The target was GMP synthase [glutamine-hydrolyzing] from Micrococcales.

Target sequence: MTTSEMPERTALAFRHVHFEDLGIIEPLLRERGYRVEYVDLGVEAIDIERVDDADLMIVLGGPIGVNDTDEYPFLHASKEAVAHRVRSARPLLGVCLGAQLIAEALGGQVRPTGAVEIGYAPLDLTTHGLDSPLRALEGMPVLHWHGDAFTIPVGTRRLASTPGFPNQAFSTDTVLALQFHLEADHRAIGNWLIGHAHELHHNGIDPRIIREDARAYGPELERAARSVIATWLESVEPATPAA

Starting binder sequence: MSKEEIEKLEKESEEFFAKLLEFVYKLREEFKDDEKISMMLFNLDDFVHDADEFFDKIFRKLKK

Backbone model:
Amino acid sequence: MTTSEMPERTALAFRHVHFEDLGIIEPLLRERGYRVEYVDLGVEAIDIERVDDADLMIVLGGPIGVNDTDEYPFLHASKEAVAHRVRSARPLLGVCLGAQLIAEALGGQVRPTGAVEIGYAPLDLTTHGLDSPLRALEGMPVLHWHGDAFTIPVGTRRLASTPGFPNQAFSTDTVLALQFHLEADHRAIGNWLIGHAHELHHNGIDPRIIREDARAYGPELERAARSVIATWLESVEPATPAA
Amino acid sequence: MSKEEIEKLEKESEEFFAKLLEFVYKLREEFKDDEKISMMLFNLDDFVHDADEFFDKIFRKLKK
């Protein structure tokens, strides 16, 4: 049996689409000593014991809606797992669809808007957003890729907005929920452009603009995103035990 | 007005908006099956947060 003085930590990521993975967050988690594990929703069953064992749970984005439970019945189990994690008050990060699932679990509401927000654009940080890890994103275009909106759950604060979608982020002591794709790896933006090609065409959005913006903004955005996640992780991780 | 007095007013504002958002939540639960009312309450929730943010900016300026 091998023993270690450093805590072994597990990050469990719920993934809906292969290319909407942890992106630039994954190497950061590995650098911080997390073992990263994915659950591929829609093909793998959710094991609640794995959720309980995870030091960090992440719910990633996908091209389905929170309310599509008739078409995607696995969402019932996803909602139960998210609600369970929220009740246990343990570290939970949600991105896009994942943030919407968390908002619902905290008593918020999720609706389609009839509009889309796709591409790189800056956030308007609120006063609370400037006092949060999101401060590192001030002035930085981030990747947006959504059409649904959520309300800010009771007891939490709006951290960021855009003119078309005022609710972009909220947090609790252990939750960070982001409507935008902070995780997206700009070097892999081509996977997003192919995977969402029909949506881009349907909305008259030129993929060349997103490709160019990923190149232009991606490297500095990655540095800012790593700062956001590292700062948030420090706030939710247990203190390192003294020797 | 002292920084401490301004911070007290800020906390009163935070408590007011928290209570208002709880009431909006209560209405959303009561009328969740009414499509039009639910959409109005969804938008009202956004408006309440807009107002709260404006007060946050006022208090931040007052504390400078």
């Amino acid at each position: 049996m091998t023993t270690s003085e450093m805590p072994e930590r597990t990050a469990l990521a719920f993934r809906h689409v292969h290319f909407e993975d942890l992106g630039i967050i994954e190497p950061l988690l590995r650098e911080r000593g997390y073992r990263v594990e994915y659950v591929d929703l829609g093909v793998e069953a959710i094991d609640i014991e794995r959720v309980d064992d995870a030091d960090l749970m992440i719910v990633l984005g996908g091209p389905i809606g929170v309310n599509d439970t008739d078409e995607y019945p696995f969402l019932h189990a996803s909602k139960e797992a998210v609600a369970h994690r929220v009740r246990s008050a343990r570290p939970l990060l949600g991105v896009c669809l994942g943030a919407q699932l968390i908002a619902e679990a905290l008593g918020g509401q999720v609706r389609p808007t009839g509009a889309v927000e796709i591409g790189y654009a800056p956030l308007d940080l609120t006063t609370h957003g400037l006092d949060s890890p999101l401060r590192a994103l001030e002035g930085m275009p981030v990747l947006h890729w959504h059409g649904d909106a959520f309300t800010i759950p009771v007891g939490t604060r709006r951290l960021a907005s855009t003119p078309g979608f005022p609710n972009q982020a909220f947090s609790t002591d252990t939750v960070l929920a982001l409507q935008f794709h902070l995780e997206a790896d700009h070097r892999a933006i081509g996977n997003w452009l192919i995977g969402h090609a029909h949506e881009l065409h349907h909305n008259g959005i030129d993929p060349r603009i997103i490709r160019e913006d990923a190149r232009a903004y991606g490297p500095e955005l990655e540095r800012a995103a790593r700062s956001v996640i590292a700062t948030w992780l420090e706030s939710v991780e247990p203190a390192t035990p003294a020797a | 007005m002292s920084k401490e007095e301004i911070e007290k007013l800020e906390k009163e504002s935070e408590e007011f908006f928290a209570k208002l958002l709880e009431f909006v939540y209560k209405l959303r639960e009561e009328f969740k099956d009414d499509e039009k009312i639910s959409m109005m309450l969804f938008n009202l929730d956004d408006f309440v947060h807009d107002a709260d943010e404006f007060f946050d900016k006022i208090f931040r300026k007052l504390k400078k």

All structures and binding outcomes described here came from computational predictions, and none was measured.

The first mutant carried Y25P/S38D, and its predicted affinity fell below that of the starting design. In helix 1, Y25 had rested against target G107 and V154, whereas proline reached only V154. D38, in helix 2, formed a salt bridge with target R111, but the bridge from binder E14 to target R157 disappeared. Proline lacks the backbone NH that a helix needs, which may have outweighed the new charge pair.

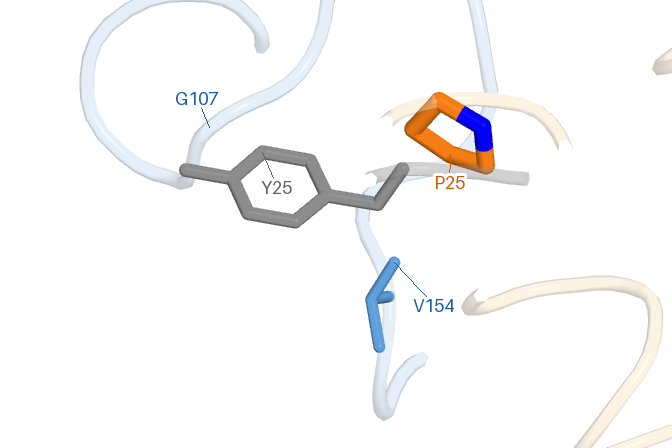
Y25P is shown with target G107 and V154, with the old side chain in gray, the new one in orange and target residues in blue. Each close-up shows one of several predicted models, with close polar atoms joined by dashes; the text follows the consensus of the predictions, so the two can differ.

The outcome of F42L/H49R, also made from the starting design, was a large predicted loss of binding. In helix 2, F42 had covered target Q109, R111, A149, F150 and T151, and H49 had lain against target I152. The mutant could not be placed reliably on the target, so its contacts were unknown. Either the smaller leucine or the longer, charged arginine could have been responsible.

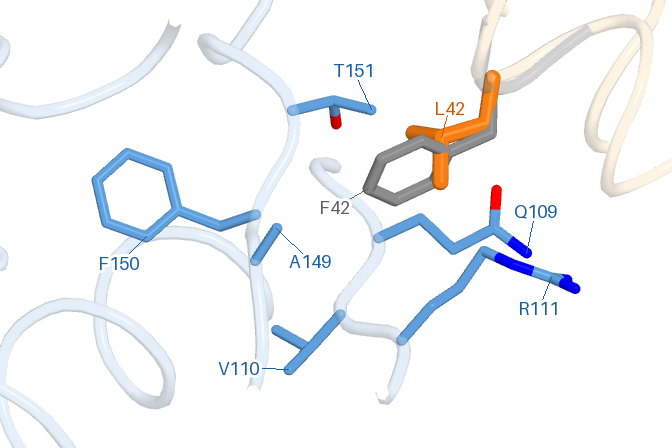
F42L is shown with target Q109, V110, R111, A149, F150 and T151, with the mutant laid onto the earlier design's pose.

The expected effect of R28H/F42L on affinity was strongly detrimental, and again no dependable binding mode emerged. R28, in helix 1, had only grazed target G107, G108, Q109 and T151. The replacement shared with the previous mutant suggested that the broad F42 ring mattered, although neither mutant tested it alone.

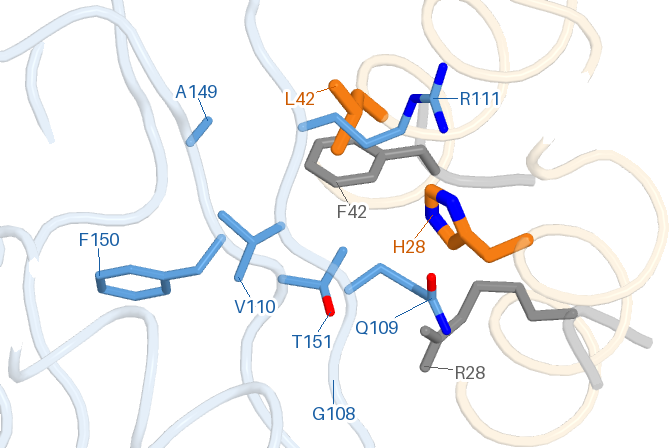
F42L and R28H are shown with target G108, Q109, V110, R111, A149, F150 and T151.

D45S/D46E was evaluated next, and the predicted verdict was a loss. At these helix 2 positions, the shorter S45 kept little of the packing against target T151. D46 had hydrogen-bonded to target N167 and the backbone of target R158, but E46 retained only the contact with target P166. Its extra methylene probably carried the carboxylate beyond those partners. A new hydrogen bond from binder Y25 to the target I152 backbone evidently did not compensate.

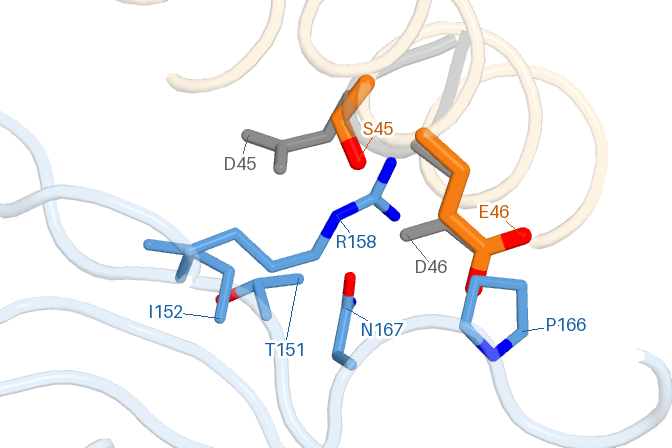
D46E and D45S are shown with target T151, I152, R158, P166 and N167.

With M39L/D46N, predicted affinity rose, and this mutant became the best design so far. L39, in helix 2, leaned on target R111 as methionine had. N46, a neutral residue of the same length as aspartate, preserved the contacts with target R158, P166 and N167. Elsewhere, binder E35 gained a salt bridge to target R111, while binder E14 lost its bridge to target R157. The new bridge may have helped, but the contributions of the two replacements could not be separated.

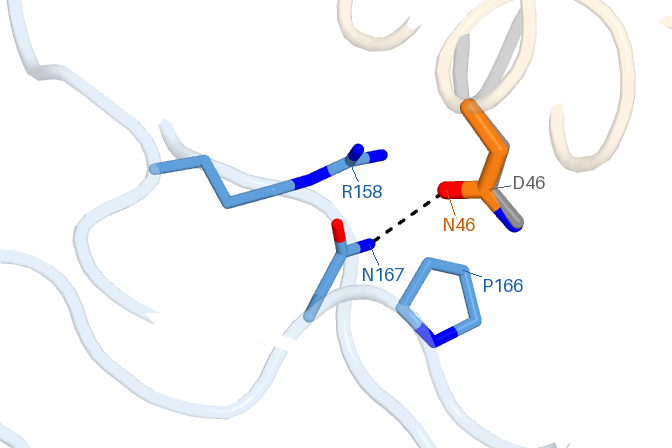
D46N is shown with target R158, P166 and N167.

Adding E35R/K57I to that design produced a large loss of modelled binding. In helix 2, R35 exchanged the salt bridge with target R111 for two positive charges in close proximity. Position 57 made only marginal contact with target T127, whether as lysine or isoleucine. Charge reversal was the likelier cause, despite new hydrogen bonds from binder Y25 to the backbone of target I152 and V154.

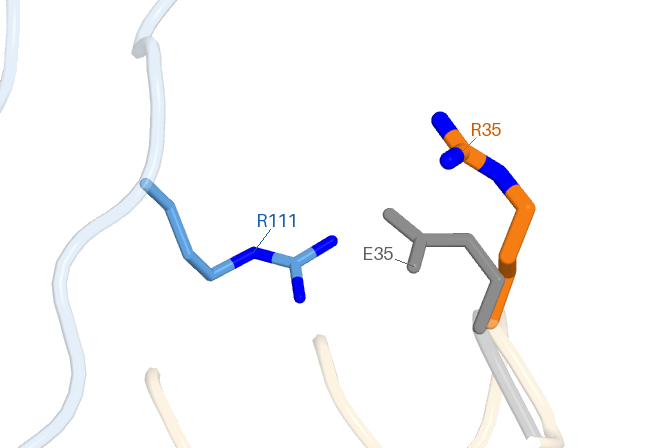
E35R is shown with target R111.

The predicted effect of E35L/R60F was strongly unfavorable relative to the best design so far. L35 could not pair with target R111. Late in helix 2, R60 had formed a salt bridge with target D131 and both packed against and hydrogen-bonded to target T127, whereas F60 made no lasting contact. Binder D56 also lost its packing on target T127. The hydrophobic side chains thus appeared to give up polar anchors at both ends of the helix without supplying new packing.

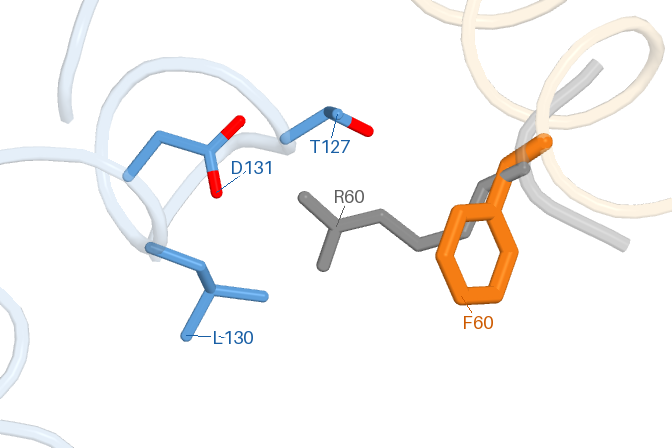
R60F is shown with target T127, L130 and D131.

For R28D/D50E, the computed verdict was a large loss. In the M39L/D46N design, R28 had hydrogen-bonded to the backbone of target G107 and lain along target Q109. The short D28 made only a hydrogen bond to Q109. E50, in helix 2, kept the salt bridge to target R158, but binder N46 lost its bond to the backbone of that residue, and binder D56 slipped off target T127. The reach and hydrogen-bond donors of arginine may have suited the G107 loop, although the longer acid at position 50 could also have disturbed the fit.

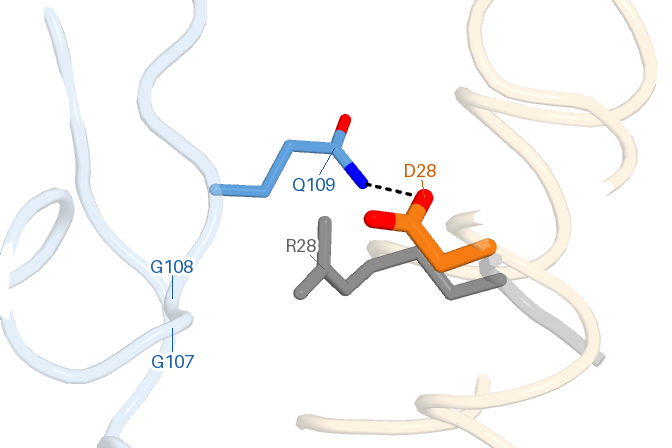
R28D is shown with target G107, G108 and Q109.

F54A/D56N raised the predicted affinity, and both helix 2 replacements were carried forward. Neither phenylalanine nor alanine at position 54 touched the target consistently. N56 still packed against target T127 but lacked the hydrogen bond that aspartate had made to target H128, while binder E53 gained packing on T127. These small changes did not clearly explain the improvement.

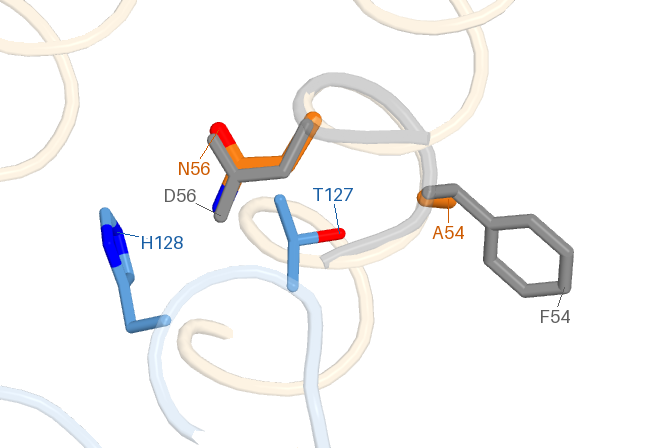
D56N and F54A are shown with target T127 and H128.

The outcome of E22P/E35Q on this new background was a large drop in expected binding. Q35 matched glutamate in length but, being uncharged, only brushed target R111. P22 gave up a faint contact with target V154, and nearby binder Y25 lost its packing on target G107. Both the missing salt bridge and a proline within helix 1 were plausible causes.

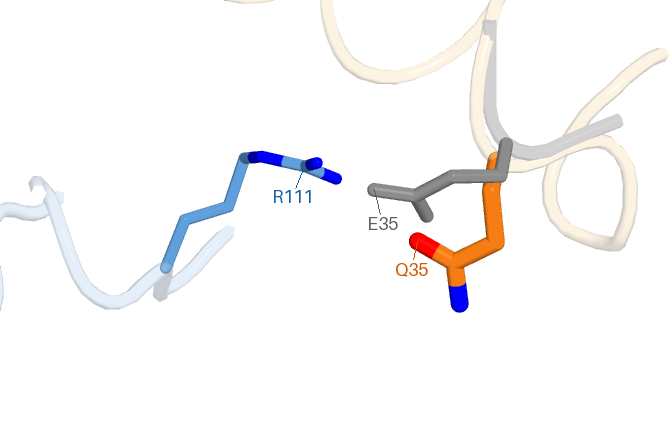
E35Q is shown with target R111.

The modelled effect of F42R/N46D was severely detrimental, and the mutant had no reliable placement on the target. Arginine put a flexible, positively charged side chain where the F42 ring had packed against a patch that included target R111, so repulsion may have compounded the loss of packing. D46 had been compatible with a well-defined complex in the starting design, which made position 42 the stronger suspect.

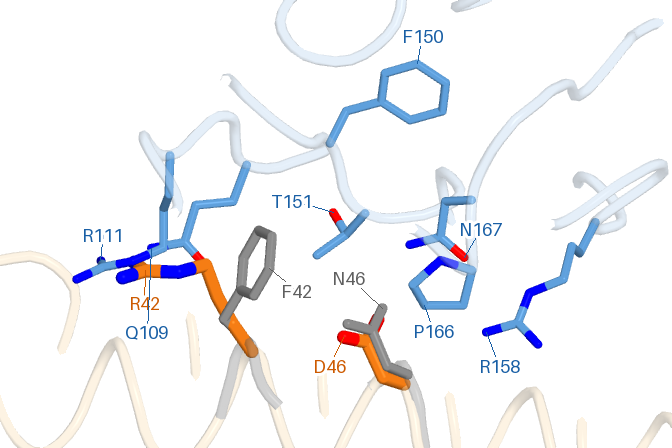
F42R and N46D are shown with target Q109, R111, F150, T151, R158, P166 and N167, with the mutant laid onto the earlier design's pose.

Y25D/E29K was assessed as a predicted gain and became the best design so far. In helix 1, D25 kept the contact with target V154 but not G107, which was taken up by K29, where glutamate had made no steady contact. Binder S38 gained hydrogen bonds to target Q109 and R111, and binder H49 gained packing on target R158. The pair may have let both helices settle more closely. The tyrosine ring was therefore dispensable in this setting, consistent with proline itself having been the problem in Y25P/S38D.

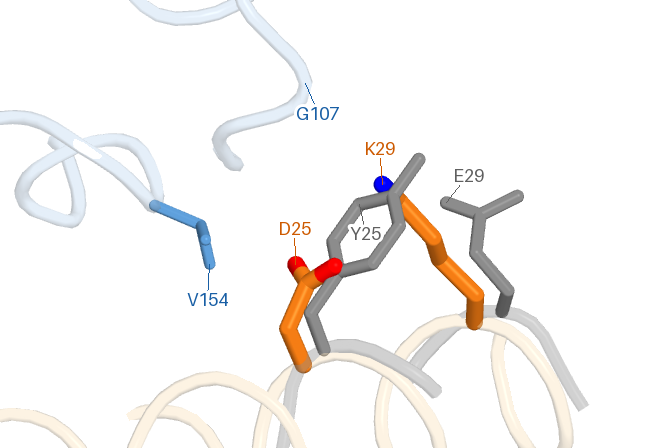
Y25D and E29K are shown with target G107 and V154.

When L21G/E35W was introduced into that design, predicted affinity fell. W35 made only slight contact with target R111, so a large ring did not appear to substitute for the salt bridge. Position 21 remained at the fringe of target V154, although glycine may have destabilized helix 1.

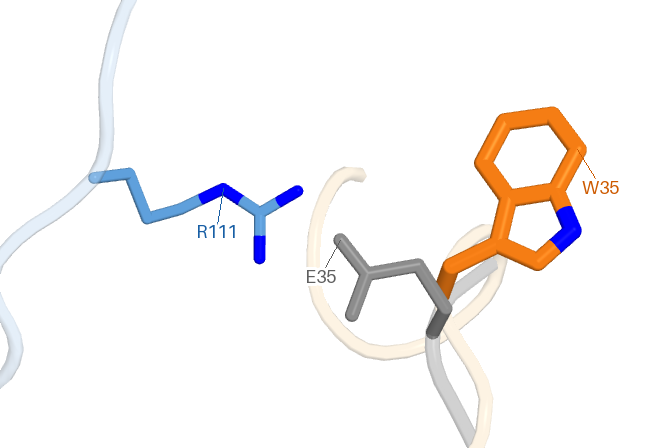
E35W is shown with target R111.

The outcome of E35D/F42L was a predicted loss of binding relative to the best design so far. D35 kept the negative charge but was apparently too short to bridge to target R111. This time L42 could be placed, and it packed only against R111, leaving target Q109, A149, F150 and T151. Binder S38 lost both hydrogen bonds, and binder D45 lost its packing on target T151. Both replacements preserved the general chemistry, which suggested that reach and shape also mattered.

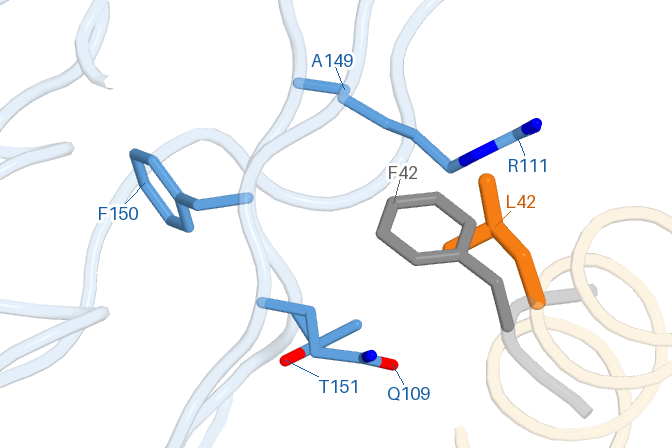
F42L is shown with target Q109, R111, A149, F150 and T151.

The expected effect of R28F/N46D was strongly detrimental. F28 packed against target Q109 and T151 but could not hydrogen-bond to the target G107 backbone. The binder also lost the E35 salt bridge and both S38 hydrogen bonds. D46 made the same contacts as asparagine, so the visible damage pointed toward position 28, although a cost from the restored charge could not be excluded.

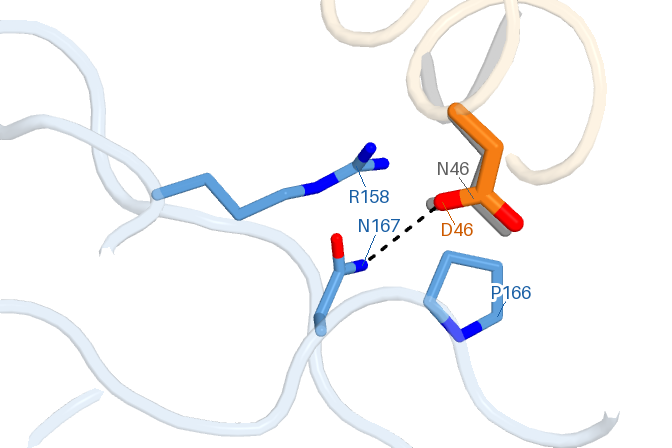
N46D is shown with target R158, P166 and N167.

The best design overall carried Y25D/E29K/M39L/D46N/F54A/D56N. It had a confidently modelled interface and was predicted to bind far better than the starting design.

Final binder sequence: MSKEEIEKLEKESEEFFAKLLEFVDKLRKEFKDDEKISLMLFNLDNFVHDADEAFNKIFRKLKK

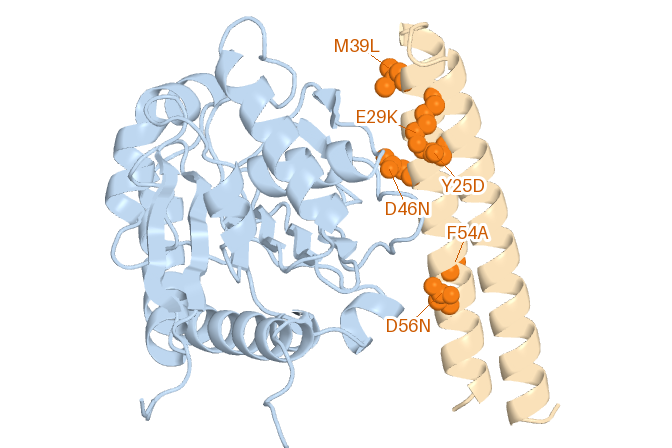
The whole final complex is shown with the target in pale blue, the binder in pale orange and the side chains that differ from the start as orange spheres.

Because replacements were always made in pairs, the preferences at individual positions were inferences. The predictions favored a binder whose helix 2 presented phenylalanine at position 42 to target Q109, R111 and A149 to T151. Target R111 was best served by a full-length glutamate at binder position 35, supported by S38 and L39. Position 46 suited a short polar side chain, asparagine in the best design, that could bond to target N167 and the R158 backbone. Binder D45, H49 and D50 engaged target T151, I152 and R158, while binder E53 and N56 met target T127. In helix 1, the predictions favored arginine at position 28 for the target G107 backbone, together with the D25/K29 pair against target V154 and G107.

The predictions disfavored leucine or arginine at binder position 42, every alternative tried at position 35, glutamate at position 46 and any loss of R28. Mutants that placed proline or glycine within helix 1, or phenylalanine at position 60, were also predicted to bind more weakly, though each carried a second replacement that may have shared the cost.